Side-chain swaps in a nanobody against a Flavobacterium DUF3892 protein

The target is a DUF3892 domain-containing protein from Flavobacterium: MERYYISQVRKDIHGVVTDVMLHFSNSQTLSIIGIKNTAFVIQLINSGNSVYTMIWGYPTWHSGAEVSVVRSADGRSYLRTNRNQNDRDNLDNLFPLQN

The starting nanobody, numbered sequentially like the target, is: QVQLVESGGGLVQAGGSLRLSCAVSGRTFNLFLSGWFRQAPGKEREFVATIDSFNIMILYADSVKGRFTISRDTAKNMVFLQMNSLKIEDTALYYCAVSGTIQFNGIGKAEQYQYWGQGTQVTVSS

Backbone model:
Amino acid sequence: MERYYISQVRKDIHGVVTDVMLHFSNSQTLSIIGIKNTAFVIQLINSGNSVYTMIWGYPTWHSGAEVSVVRSADGRSYLRTNRNQNDRDNLDNLFPLQN
Amino acid sequence: QVQLVESGGGLVQAGGSLRLSCAVSGRTFNLFLSGWFRQAPGKEREFVATIDSFNIMILYADSVKGRFTISRDTAKNMVFLQMNSLKIEDTALYYCAVSGTIQFNGIGKAEQYQYWGQGTQVTVSS
């Protein structure tokens, strides 16, 4: 199963995710795509691709929450992780982009 | 391509320390994993440690946990292995290895790594 993963985020001064570290997986391997803005990720999701967060939990990587597109009342689109989980929004808890 | 040059090996008494360095050059921008392996005479190549390009994922072989530390200097494209409390069984040819991908459940396997150095010899004496 092919999926995209987000390992790190950059947020603006309001705490809104603006950029991510994006990865690609074919379910056996994981690679780096690079830093992409949220518009790119929104387009991936809207094109039918699956995007998840990913979390390192020694000694392995874990798939986190599914990332979805949400439209706000002002008509803007954001990225958000699934609200139906017991855990908090995993997107907001990722490590910050290091560069 | 990617080229790796290890240094820092040598002869050391048991209980001593060594620091191995690996200089990584070439097309380094998409490298994801950097690791160390070792091979003693007549044995299979053995995983020692690995680190990702974000310093988030760090994994050690059980035999070296608490004694060895892997690290990176991203600005210099260097990978290091600090080896403390060395034992005679740590004697081996130590290889640096890197890859642009991670195989799930394969990060401690040699097949995971695309590029390899020539190795640096570590000899631990009593």

All structures and binding effects here come from computed models of the complex, not from measurements.

Problem. The starting nanobody has no reliable placement on the target, so its residues have no known partners. What does I56W do in CDR2?

Solution. The predicted effect is negative. The larger aromatic side chain leaves the placement unresolved, and no contacts explain the decline.

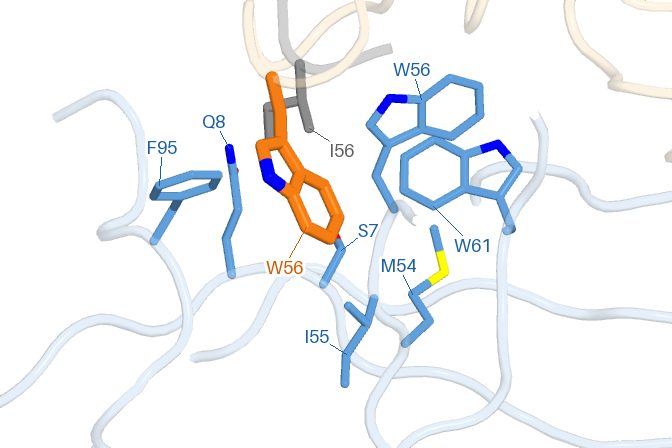
I56W near target W56, W61 and F95, with the old side chain gray, the new one orange and target residues blue. Dashes in these pictures mark polar contacts in a single prediction; a bond that most other predictions lack is treated as absent in the text.

Problem. How does F54S+L59F, at two other CDR2 positions without known partners, compare with the start?

Solution. This variant is a poorer predicted binder. Its position remains uncertain, and the two swaps cannot be judged separately.

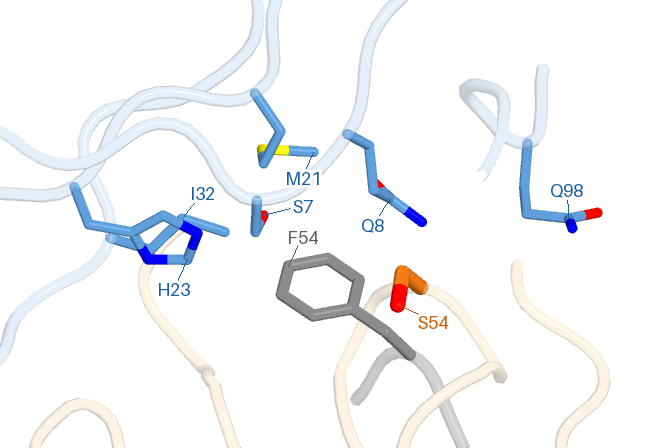
F54S with target Q8, M21, H23 and I32.

Problem. F104 in CDR3 has no established contacts either. What follows from F104M?

Solution. Predicted binding is about the same, and the swap is not kept. The model does now place M104 against target W61, with a backbone hydrogen bond to target T60, but this brings no clear advantage.

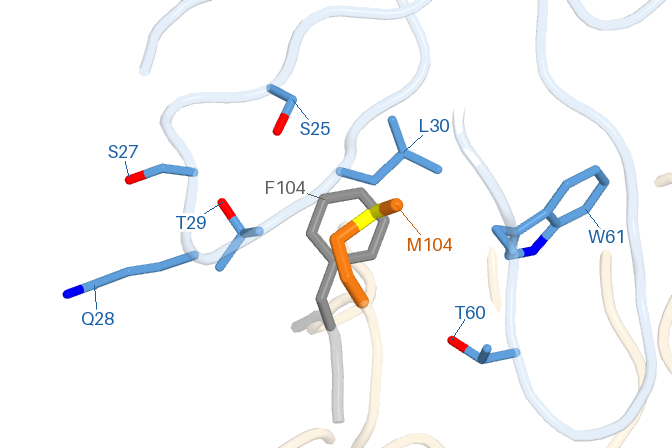
F104M with target L30, T60 and W61.

Problem. I102V shortens a CDR3 side chain of the still unplaced nanobody. Does it matter?

Solution. The prediction hardly moves, and the start remains the best design so far. With neither version placed, this says little about the position.

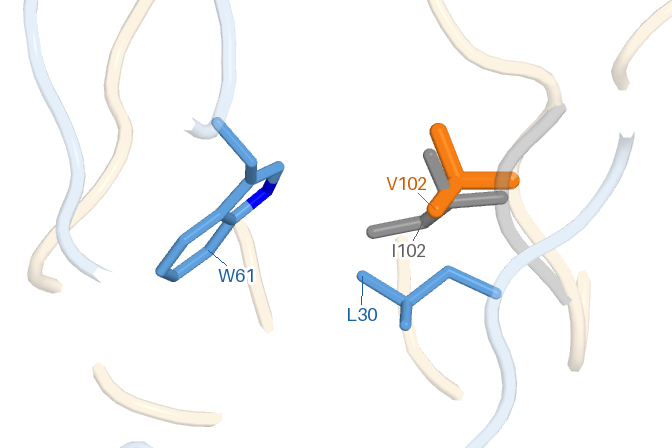
I102V with target L30 and W61.

Problem. In CDR1, F32 has no defined partner. What is the effect of F32I?

Solution. Trading the ring for a branched chain is expected to hurt. No dependable arrangement emerges to show why.

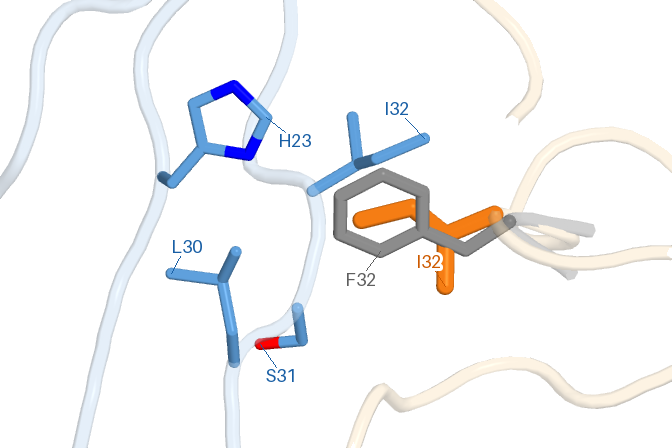
F32I with target H23, L30, S31 and I32.

Problem. F32N+F104H puts polar side chains in place of phenylalanines in CDR1 and CDR3, both without known contacts. How does it fare?

Solution. The predicted effect is negative. Losing hydrophobic surface may matter, but the model offers no trustworthy interface to confirm it.

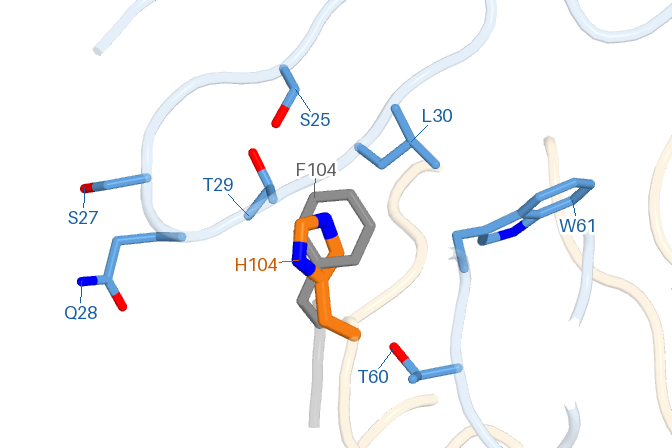
F104H with target L30, T60 and W61.

Problem. G100Y adds a large side chain in CDR3, where glycine has no known partner. What happens?

Solution. This is a far better predicted binder and becomes the best design so far. The nanobody now settles on the target, though Y100 only grazes target L30 and S31. So little contact suggests an indirect effect, perhaps through a less flexible CDR3.

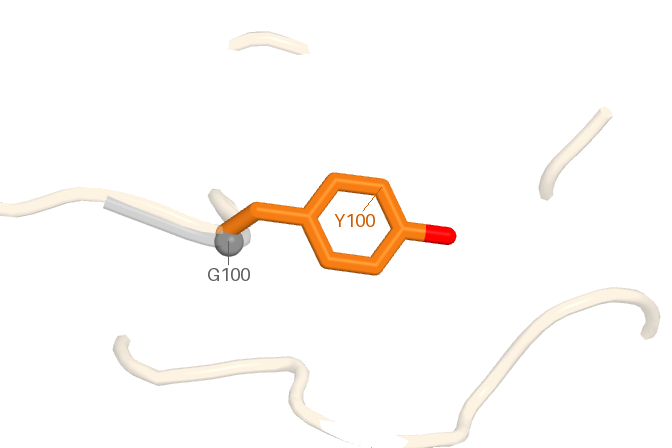
G100Y, with no target residue close enough to be drawn.

Problem. I58 in CDR2 makes no consistent contact, while Y100 brushes target L30 and S31. What does I58K+Y100G do?

Solution. It is expected to hurt greatly, and the placement becomes uncertain again. That fits a need for the tyrosine, although the lysine may contribute.

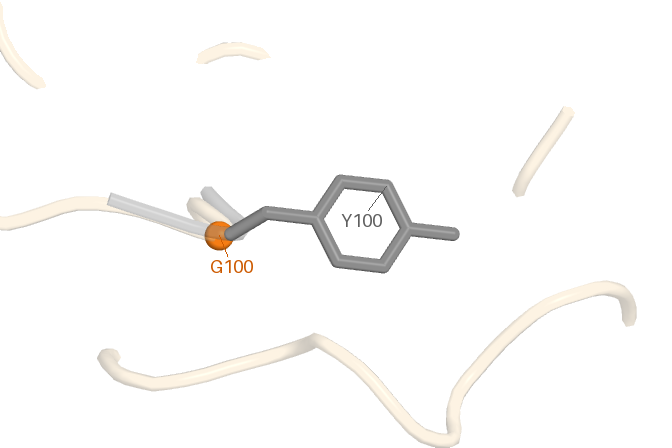
Y100G, with no target residue close enough to be drawn.

Problem. M57 in CDR2 rests on target W56, and Y100 again lies lightly against target L30 and S31. How does M57L+Y100T compare?

Solution. The pair gives a poorer predicted binder. L57 still meets target W56, and T100 skims target L30, S31 and I32. Binder D52 gains a hydrogen bond to target W61, while binder N30 comes away from target I32. The placement survives, so tyrosine is not essential for it, but either swap could cause the decline.

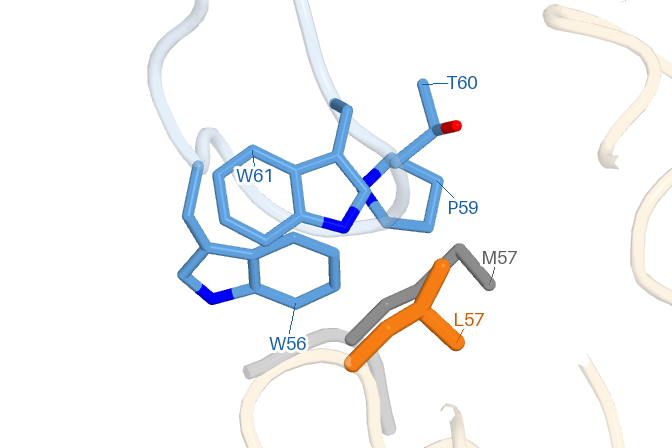
M57L with target W56, P59, T60 and W61.

Problem. F32 lies against target H23, L30, S31 and I32, and M57 against target W56. What is predicted for F32Y+M57R?

Solution. The predicted effect is strongly negative. Y32 keeps its neighbours and hydrogen-bonds to target H23, R57 lies on target W56 and W61, and binder I102 gains packing with target L30. Burying a hydroxyl or a charge may cost more than these contacts repay.

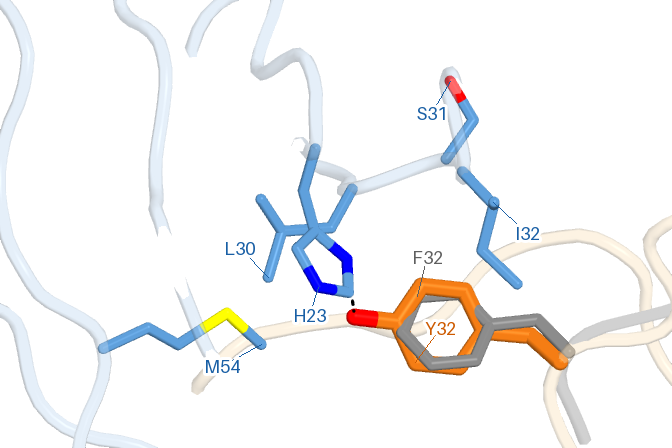
F32Y with target H23, L30, S31 and I32.

Problem. G106 in CDR3 has no regular target partner. What does G106N change?

Solution. Predicted binding is essentially unchanged, so the glycine stays. Asparagine finds no lasting partner either, which probably explains the indifference.

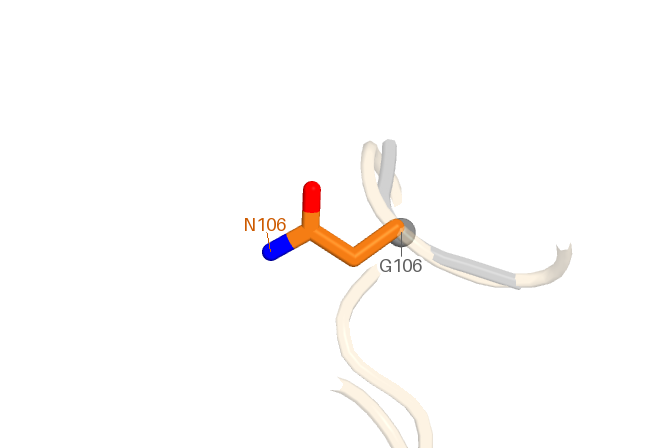
G106N, with no target residue close enough to be drawn.

Problem. G108, further along CDR3, also makes no sustained contact. What is the effect of G108P?

Solution. It is expected to help greatly, and it joins G100Y in the best design so far. P108 itself stays off the target, but binder L59 now meets target P59, and binder T101 and I102 meet target L30. Proline restricts the backbone and may hold the loop in a shape that fits.

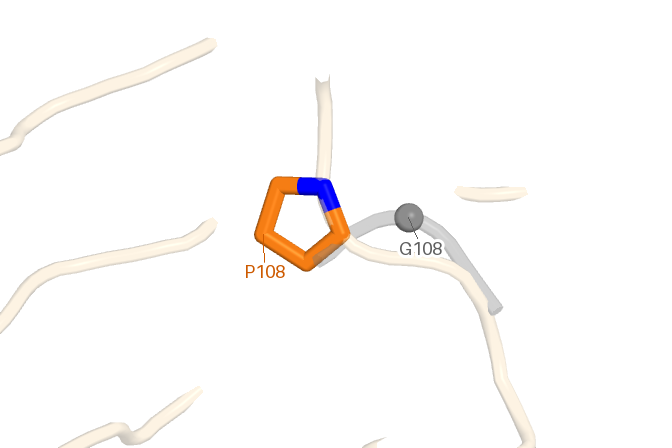
G108P, with no target residue close enough to be drawn.

Problem. In CDR2, D52 just reaches target W61, and F54 covers target Q8, M21, H23 and I32. How does D52T+F54I fare?

Solution. It is a much poorer predicted binder. T52 has no lasting contact, I54 misses target H23, and binder I56 loses target W56. Isoleucine may cover this patch less well than a flat ring, though its share of the loss is unknown.

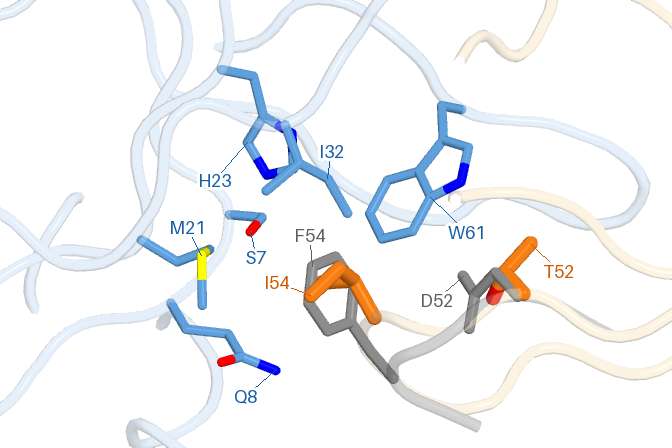
D52T+F54I with target Q8, M21, H23, I32 and W61.

Problem. F32 still sits against target H23, L30, S31 and I32. What does F32K do?

Solution. The predicted effect is severely negative, and the nanobody can no longer be placed reliably. A flexible, charged chain probably cannot replace a ring against the target's leucine and isoleucine.

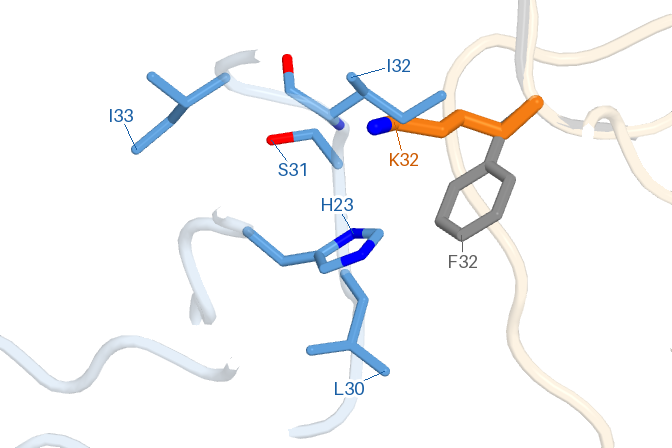
F32K laid onto the earlier design's pose, with target H23, L30, S31 and I32.

Problem. M57 now touches target W56 and W61. I102 touches target L30 and W61, and its backbone hydrogen-bonds to that of L30. What comes of M57I+I102V?

Solution. These modest swaps are expected to hurt badly. I57 keeps both tryptophans and V102 keeps its bond and packing with target L30, but V102 loses target W61. Binder F104 also loses target M54, H62 and S63. The shorter valine may loosen CDR3 now that it is docked, but M57I could share the blame.

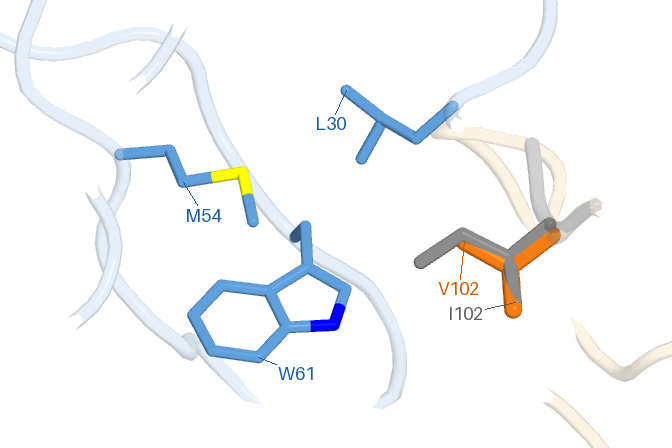
I102V with target L30, M54 and W61.

Problem. D52 makes only glancing contact with target W61. What is the effect of the longer, neutral side chain in D52Q?

Solution. Predicted binding is far weaker. Q52 hydrogen-bonds to target W61 and rests on it, binder F54 gains W61 too, and binder M57 reaches target F95. However, F54 loses target Q8, and binder I56 loses target W56 and W61. The extra length seems to displace neighbours from their usual packing.

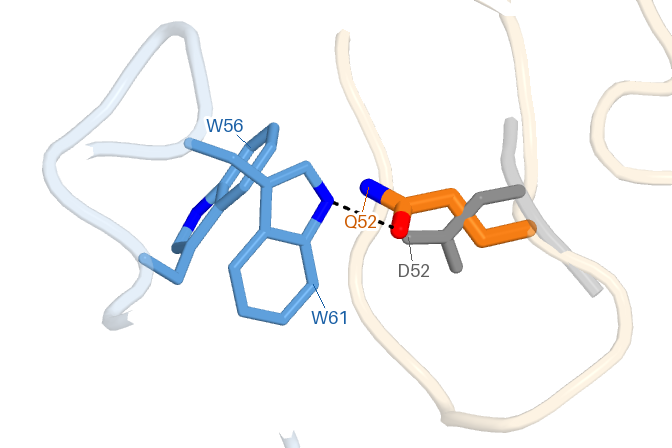
D52Q with target W56 and W61.

Problem. F54 contacts target Q8, M21, H23 and I32, while T101 in CDR3 leans on target L30. How does F54I+T101G compare?

Solution. The predicted effect is negative. I54 keeps only target M21 and picks up W61, and G101 scarcely reaches target L30. Binder N30 loses its hydrogen bond to the backbone of target I32, and binder I102 loses target W61. Both swaps remove bulk, which plausibly loosens the fit.

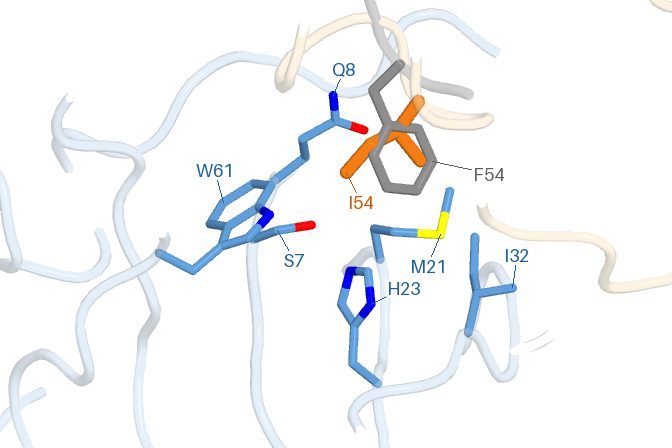
F54I with target Q8, M21, H23, I32 and W61.

Problem. F104 nestles among target Y5, L30, M54, W61, H62 and S63, and G106 now brushes target P59 and T60. What does F104L+G106N do?

Solution. It is a better predicted binder, and both swaps are kept. L104 retains the same neighbours, N106 grazes only target T60, and binder I102 loses its packing with target L30. These contacts do not explain the gain. Leucine may fit more comfortably, but G106N is neutral by itself only in a design lacking P108, so the credit stays uncertain.

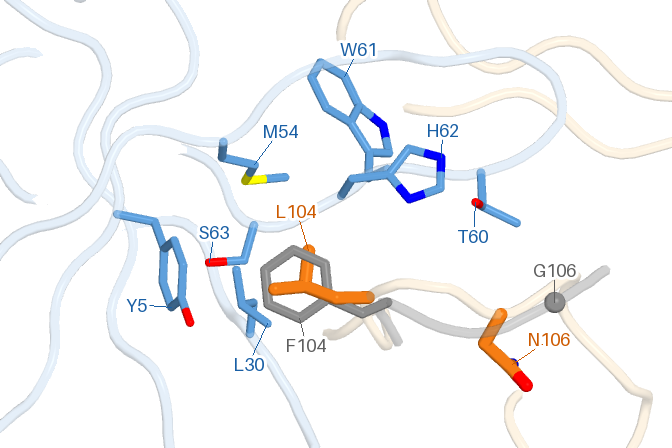
F104L+G106N with target Y5, L30, M54, T60, W61, H62 and S63.

The best design overall, a far better predicted binder than the start, carries G100Y+F104L+G106N+G108P: QVQLVESGGGLVQAGGSLRLSCAVSGRTFNLFLSGWFRQAPGKEREFVATIDSFNIMILYADSVKGRFTISRDTAKNMVFLQMNSLKIEDTALYYCAVSYTIQLNNIPKAEQYQYWGQGTQVTVSS

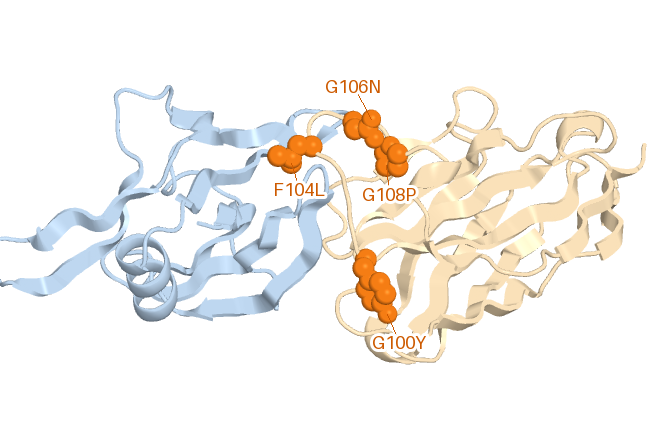
The final complex, with the target pale blue, the binder pale orange and the side chains that differ from the start as orange spheres.

The predictions favor hydrophobic cover for the target's strands and its tryptophans. Binder F32 lies on target H23 and L30 to I32, and binder F54 on target Q8, M21, H23 and I32, with phenylalanine the best choice tried at each. Binder I56 and M57 cover target W56 and W61, while binder L59 and I107 meet target P59. Binder I102 rests on target W61, and binder L104 fills the patch around target Y5, L30, M54 and W61.

Hydrogen bonds appear to align this packing. Binder N30 bonds to the backbone of target I32 and I33, and the short D52 to target W61. The backbones of binder I102 and N105 pair with those of target L30 and W61. The largest predicted gains come from Y100 and P108, which replace CDR3 glycines, make little or no contact and probably steady the loop.

The models argue against lysine at binder position 32 and glutamine at 52. Less directly, they disfavor shrinking the side chains at 54, 101 and 102 or replacing M57. An added hydrogen bond is not enough to predict an improvement, especially when nearby packing is lost.